The starting design is an antibody Fv that sits against the ribosomal silencing factor RsfS from Synergistales. Its three VH loops cover a surface of strands, loops and helix, while VL rests on the helical edge of the site.

Target sequence: MNILKEDLVRRYGWIPKVLASKKAKDIISIDISEVSGFADVFFITSSISDAHMKALLDIVTEALDERHVEYIVEGKNSNLWRLIDCGDVIIHIFSSEGREFYNLERIWGDAPQLQYDEDGEILSTASVC

Starting design: VH: EVQLVQSGAEVKKPGASVKVSCKASGATSTLVYMHWVRQAPGQGLEWIGYIFLFDGDTTYRRKFQGRVTMTADTSTSTVYMELSSLRSEDTAVYYCARLSLSSGAFDYWGQGTLVTVSS VL: DVQVTQSPSSLSASVGDRVTITCRSSQSISEELASKLLSWYLHKPGKAPQLLIYEVSKRASGVPDRFSGSGSGTDFTLTISSLQPEDFATYYCQQMGPDYSTFGQGTKVEIK

All effects on binding are estimated from computed structures, and none has been tested by experiment. Numbering is sequential along each chain; binder residues are marked VH or VL, and unmarked residues belong to the target.

VH Phe52 and VH Phe54 lie on a hydrophobic patch formed by Phe42, Leu104, Ile107 and Trp108. VH Leu101 meets Trp81, Phe94 and Tyr102, and VL Leu33, VL Leu37 and VL Pro98 gather around Phe101. Polar links include a salt bridge from VH Arg98 to Glu74 and a hydrogen bond from VH Ser29 to Asp85.

## Variant 1: VH 102

The mutation is VH serine 102 to alanine, in CDR-H3. The serine rests against Trp81 and hydrogen-bonds through its backbone to Ser78. The change is predicted to be helpful, and this variant becomes the incumbent, the best design so far and the basis for further mutation.

Alanine keeps both contacts, neither of which requires a hydroxyl. A methyl group may suit the neighbouring indole better in this pose, but the contacts alone do not explain the gain.

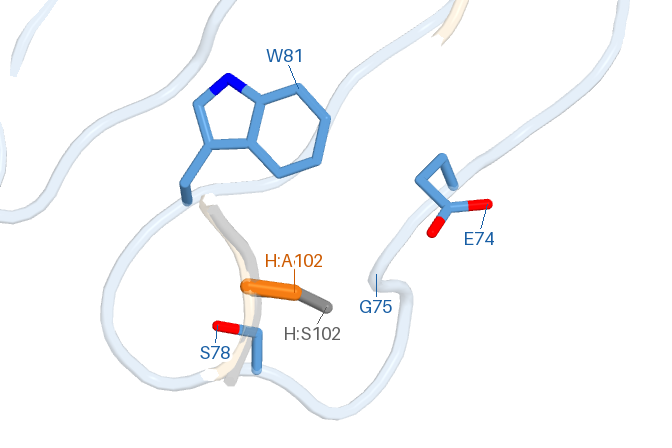
VH serine 102 to alanine beside Ser78 and Trp81, with the old side chain gray, the new one orange and target residues blue. These views use one predicted model apiece and draw its polar contacts as dashes; the text goes by what most predictions agree on, which may be fewer bonds.

## Variant 2: VH 54, 57 and 104

VH phenylalanine 54 to histidine and VH aspartate 57 to serine, in CDR-H2, accompany VH glycine 104 to serine in CDR-H3. The phenylalanine contacts Phe38, Phe42 and Trp108, while the aspartate grazes Ile107 and the glycine Tyr102. The modelled interaction gets weaker, and the incumbent stays.

Histidine keeps the aromatic partners, VH Ser57 makes no steady contact, and VH Ser104 hydrogen-bonds to Tyr102. Meanwhile VH Leu101 loses its hold on Phe94 and Tyr102. That loss or the more polar ring could be responsible, but the mutations cannot be judged separately.

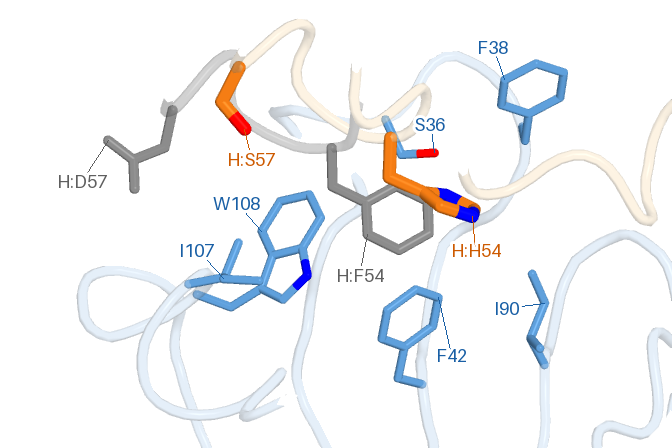
VH phenylalanine 54 to histidine and VH aspartate 57 to serine, with Phe38, Phe42, Ile107 and Trp108.

## Variant 3: VH 30

In CDR-H1, VH threonine 30 to lysine replaces a residue that leans on Glu74. The mutation is predicted to be harmful and is dropped.

Despite the acidic residues nearby, the lysine forms no salt bridge and lies against Phe38. VH Ser29 loses its contact with that ring and its hydrogen bond to Asp85, and VH Leu101 leaves Phe94. The long side chain seems to displace its neighbour.

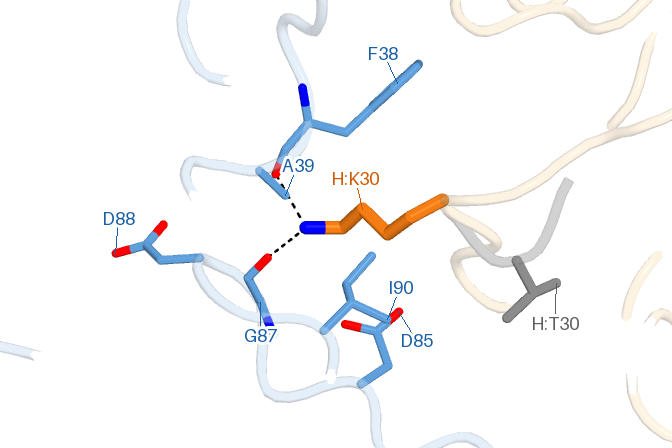
VH threonine 30 to lysine near Phe38 and Asp85, with the old binder laid onto the new pose.

## Variant 4: VH 52

VH phenylalanine 52 to glutamate exchanges a CDR-H2 ring that touches Ile107 and Trp108. The modelled interaction is weaker than the incumbent's.

Glutamate forms a salt bridge with Arg106 but gives up both nonpolar contacts. An ion pair that competes with water probably cannot repay the lost hydrophobic burial.

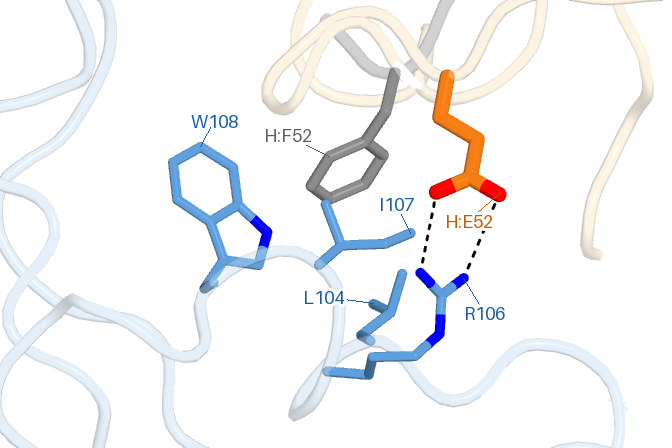
VH phenylalanine 52 to glutamate, with Arg106, Ile107 and Trp108.

## Variant 5: VH 100

VH serine 100 to glycine alters a CDR-H3 residue that only brushes Tyr102. It is predicted to be very harmful and is set aside.

The complex can no longer be placed with confidence, so there are no reliable new contacts to read. Glycine may make the loop too flexible to hold its shape.

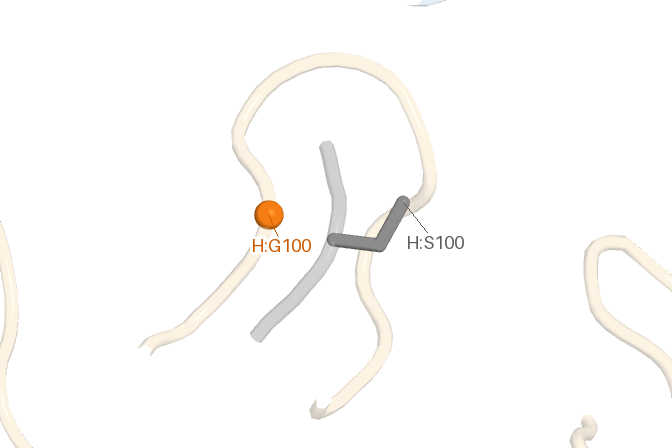
VH serine 100 to glycine, with no target residue near enough to draw.

## Variant 6: VH 100 again

VH serine 100 to isoleucine puts a bulky, branched group at the same glancing contact with Tyr102. The modelled interaction gets much weaker, leaving the incumbent in place.

Again the pose is uncertain. Since both a smaller and a larger residue fare badly, serine's size or hydroxyl may support the loop from within.

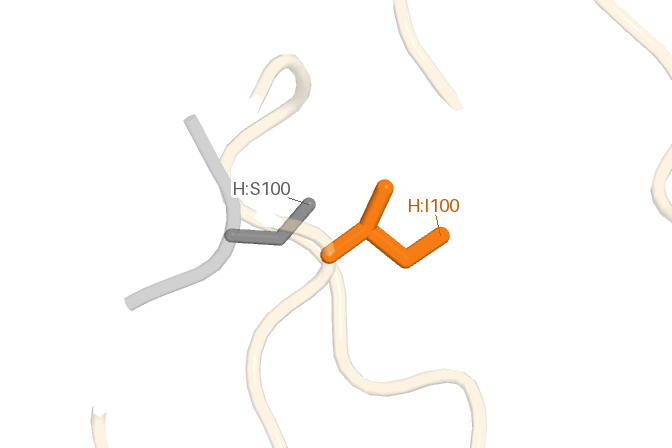
VH serine 100 to isoleucine, with no target residue within drawing distance.

## Variant 7: VH 101

VH leucine 101 to isoleucine moves a branch point in CDR-H3. The leucine fits among Trp81, Phe94, Tyr102 and Leu104, and its backbone hydrogen-bonds to Tyr102. The swap is predicted to be harmful and is not kept.

Isoleucine reaches only Trp81 and Leu83, and the hydrogen bond is gone. VH Ala102 also leaves Trp81, although VL Leu37 gains Leu80. Branching next to the backbone probably fits this pocket less well, even at equal size.

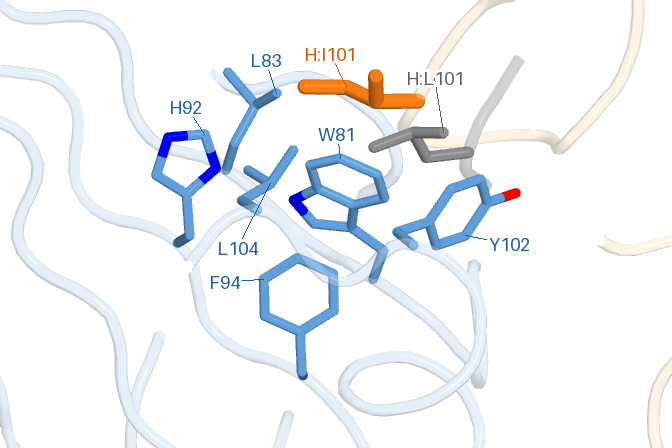
VH leucine 101 to isoleucine among Trp81, Leu83, Phe94 and Tyr102.

## Variant 8: VH 55

VH aspartate 55 to asparagine neutralizes a CDR-H2 residue lying against Ile107. The modelled interaction gets stronger, and the variant becomes the incumbent.

Asparagine keeps the packing and adds a hydrogen bond to the backbone of Ile107. Its amide can donate to a carbonyl, as a carboxylate cannot, and probably costs less to bury beside a hydrophobic patch.

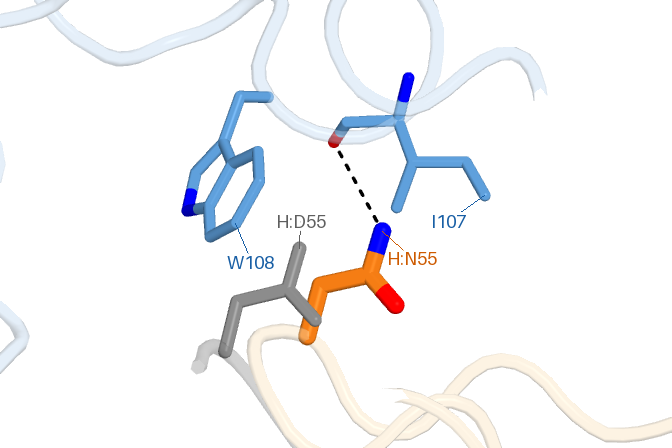
VH aspartate 55 to asparagine beside Ile107 and Trp108.

## Variant 9: VH 102 and 104, VL 32

VH alanine 102 to serine restores the starting residue, alongside VH glycine 104 to serine and, in CDR-L1, VL glutamate 32 to serine. The alanine contacts Ser78 and Trp81, the glycine skims Leu80 and Tyr102, and the glutamate has no steady partner. The combination is predicted to be very helpful, and all three mutations pass into the new incumbent.

The pose shifts. VH Ser104 hydrogen-bonds to Tyr102, VH Ser102 only grazes the loop from Gly75 to Ser78, and VL Ser32 has no lasting contact. VH Thr28 now meets Ile72, and VH Thr30 hydrogen-bonds to Asp85 and, through its backbone, to Glu74. In exchange, VH Ser29 and VH Tyr33 lose their hydrogen bonds to Asp85 and Tyr102 respectively, and VH Val32 leaves Leu104.

The gain may come from this reseating, or from removing a negative charge that lies near Glu97 in the starting design. No single mutation can be credited, and VH Ser104 also appears in the weaker variant 2.

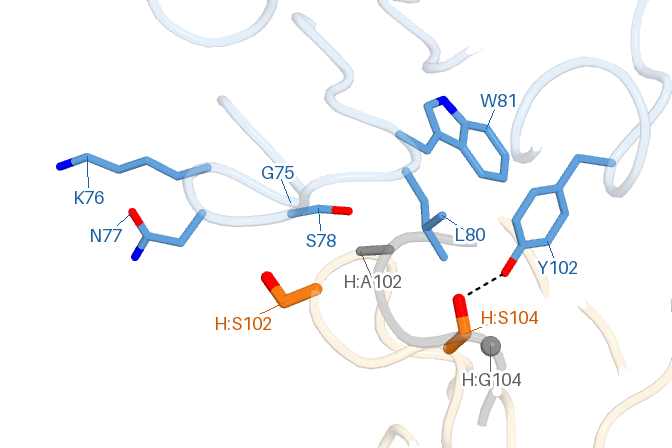
VH alanine 102 to serine and VH glycine 104 to serine, with Ser78, Leu80, Trp81 and Tyr102.

## Variant 10: VH 54

VH phenylalanine 54 to tyrosine adds a hydroxyl to a ring now surrounded by Phe38, Phe42, Leu83, Ile90 and Trp108. The residue's backbone also hydrogen-bonds to Ser36. The modelled interaction becomes far weaker, so phenylalanine stays.

Tyrosine touches Ser36 and the aromatic residues but loses Leu83, Ile90 and the hydrogen bond. VL Leu37 gains Leu80, while CDR-H1 loses Ile72 and its hydrogen bonds to Glu74 and Asp85. The pocket probably has neither room nor a partner for the hydroxyl.

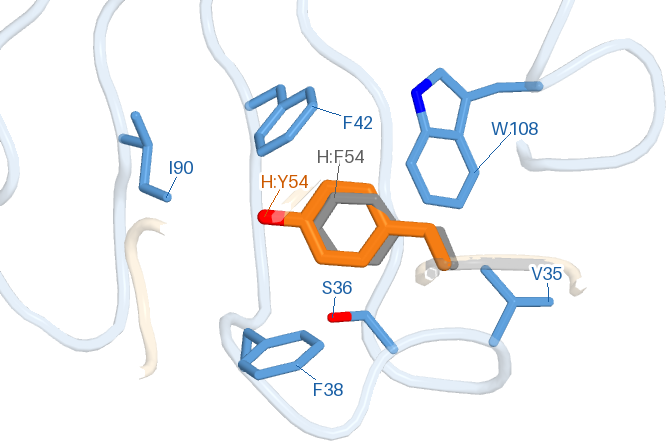
VH phenylalanine 54 to tyrosine near Ser36, Phe38, Phe42 and Trp108, with the old binder laid onto the new pose.

## Variant 11: VL 97

In CDR-L3, VL glycine 97 to proline changes a residue in faint contact with Phe101. Predicted to be very harmful, it is not carried forward.

Proline touches Phe101 just as lightly, and the losses lie elsewhere: VH Thr28 leaves Ile72, VH Thr30 no longer packs against Asp85, and VH Asn55 loses its hydrogen bond. Proline's restricted backbone may reshape the loop and tilt the Fv.

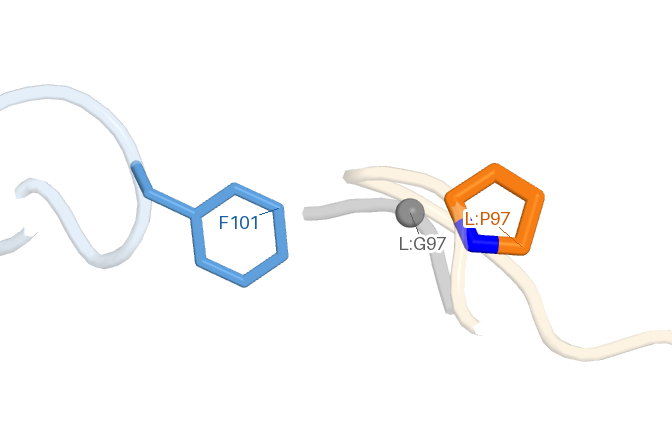
VL glycine 97 to proline beside Phe101.

## Variant 12: VH 57

VH aspartate 57 to phenylalanine places a ring where CDR-H2 just reaches Ile107. The modelled interaction gets weaker, and the incumbent holds.

The ring settles against Ile107, while VH Thr30 loses its packing against Asp85. A contact added at the rim may come at the expense of fit elsewhere.

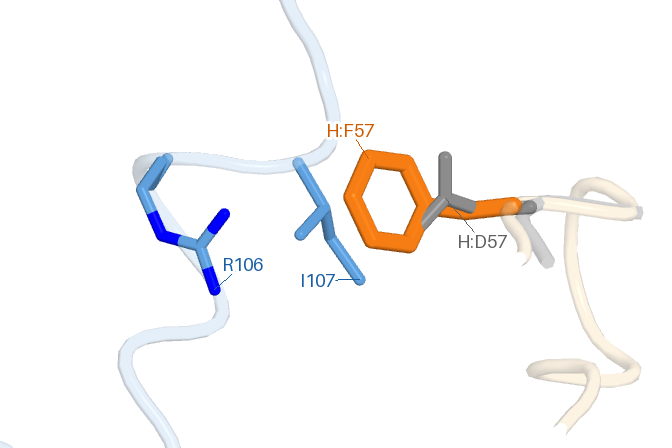
VH aspartate 57 to phenylalanine beside Arg106 and Ile107.

## Variant 13: VH 54, VL 33 and 97

This variant combines VH phenylalanine 54 to tryptophan, VL leucine 33 to phenylalanine and VL glycine 97 to isoleucine. VH Phe54 fills its hydrophobic pocket, the CDR-L1 leucine spans Leu80, Glu97 and Phe101, and the glycine brushes Phe101. The set is predicted to be very harmful and is discarded.

Tryptophan gains Trp81 and His92 but loses Ser36, Ile90 and Trp108. VL Phe33 keeps only Phe101, which VL Ile97 scarcely reaches, and CDR-H1 loses the same links as in variant 10. The added bulk probably disturbs the seating, though each mutation's share is unknown.

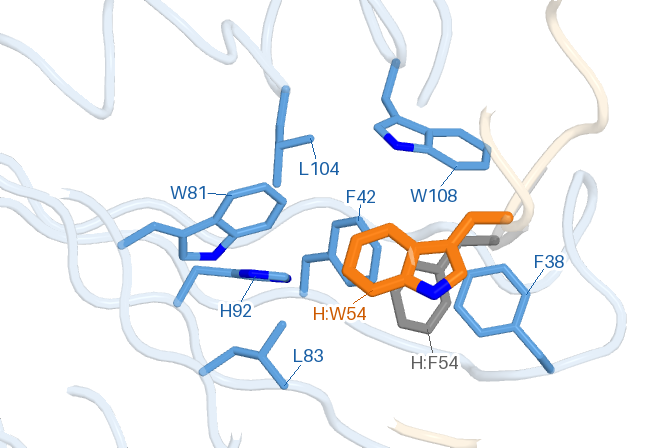
VH phenylalanine 54 to tryptophan among Phe38, Phe42, Trp81, Leu83 and His92.

## Variant 14: VH 54 and 98, VL 55

VH phenylalanine 54 to isoleucine comes with VH arginine 98 to histidine in CDR-H3 and VL glutamate 55 to valine in CDR-L2. The old residues respectively fill the pocket, pair with Glu74 and graze Leu80. Compared with the incumbent, the modelled interaction gets much weaker.

Isoleucine retains only Phe38 and Phe42, and neither histidine nor valine has a steady partner. VH Thr28 and VH Thr30 lose contacts, while VH Ser29, VH Asn55 and VH Ser102 gain some. An underfilled pocket and the missing salt bridge are both plausible causes.

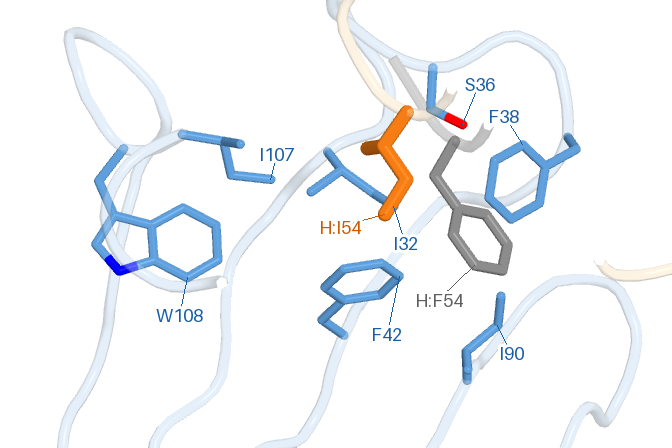
VH phenylalanine 54 to isoleucine, with Phe38, Phe42, Ile90 and Trp108.

## The resulting design

Variant 9 is the best overall, with a modelled interaction far stronger than at the start and a confidently predicted interface. Its net mutations are VH aspartate 55 to asparagine, VH glycine 104 to serine and VL glutamate 32 to serine.

Final design: VH: EVQLVQSGAEVKKPGASVKVSCKASGATSTLVYMHWVRQAPGQGLEWIGYIFLFNGDTTYRRKFQGRVTMTADTSTSTVYMELSSLRSEDTAVYYCARLSLSSSAFDYWGQGTLVTVSS VL: DVQVTQSPSSLSASVGDRVTITCRSSQSISESLASKLLSWYLHKPGKAPQLLIYEVSKRASGVPDRFSGSGSGTDFTLTISSLQPEDFATYYCQQMGPDYSTFGQGTKVEIK

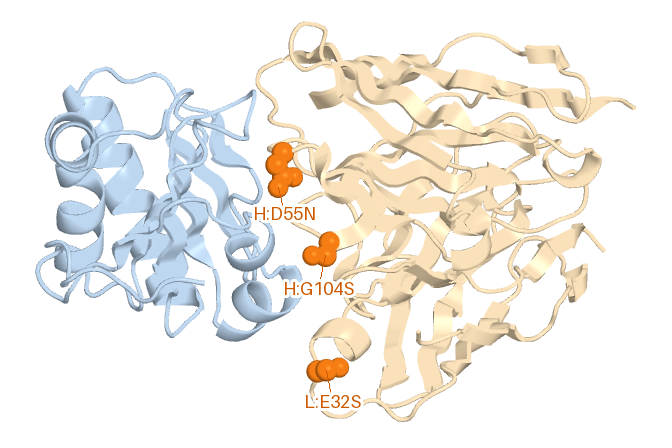
The whole final complex, with the target pale blue, the binder pale orange and side chains that differ from the start as orange spheres.

## What RsfS asks of a binder

The predictions favor a closely fitted hydrophobic core: phenylalanine at VH 52 against Ile107 and Trp108, phenylalanine at VH 54 reaching Leu83 and Ile90, and leucine at VH 101 against Trp81. Nonpolar side chains at VL 33, 37 and 98 surround Phe101.

Around that core, they favor small, neutral polar residues: asparagine at VH 55 for the backbone of Ile107, and threonine at VH 30 for Glu74 and Asp85. The best design also pairs VH Ser104 with Tyr102, VH Arg98 with Glu74 and VL Lys36 with Glu97, although no variant isolates these links.

The models argue against glutamate at VH 52, a ring hydroxyl at VH 54, isoleucine at VH 101, and the larger residues tried at VH 30 and VH 57. They also favor keeping VH Ser100 and VL Gly97, which hardly touch the target but probably shape the loops that do.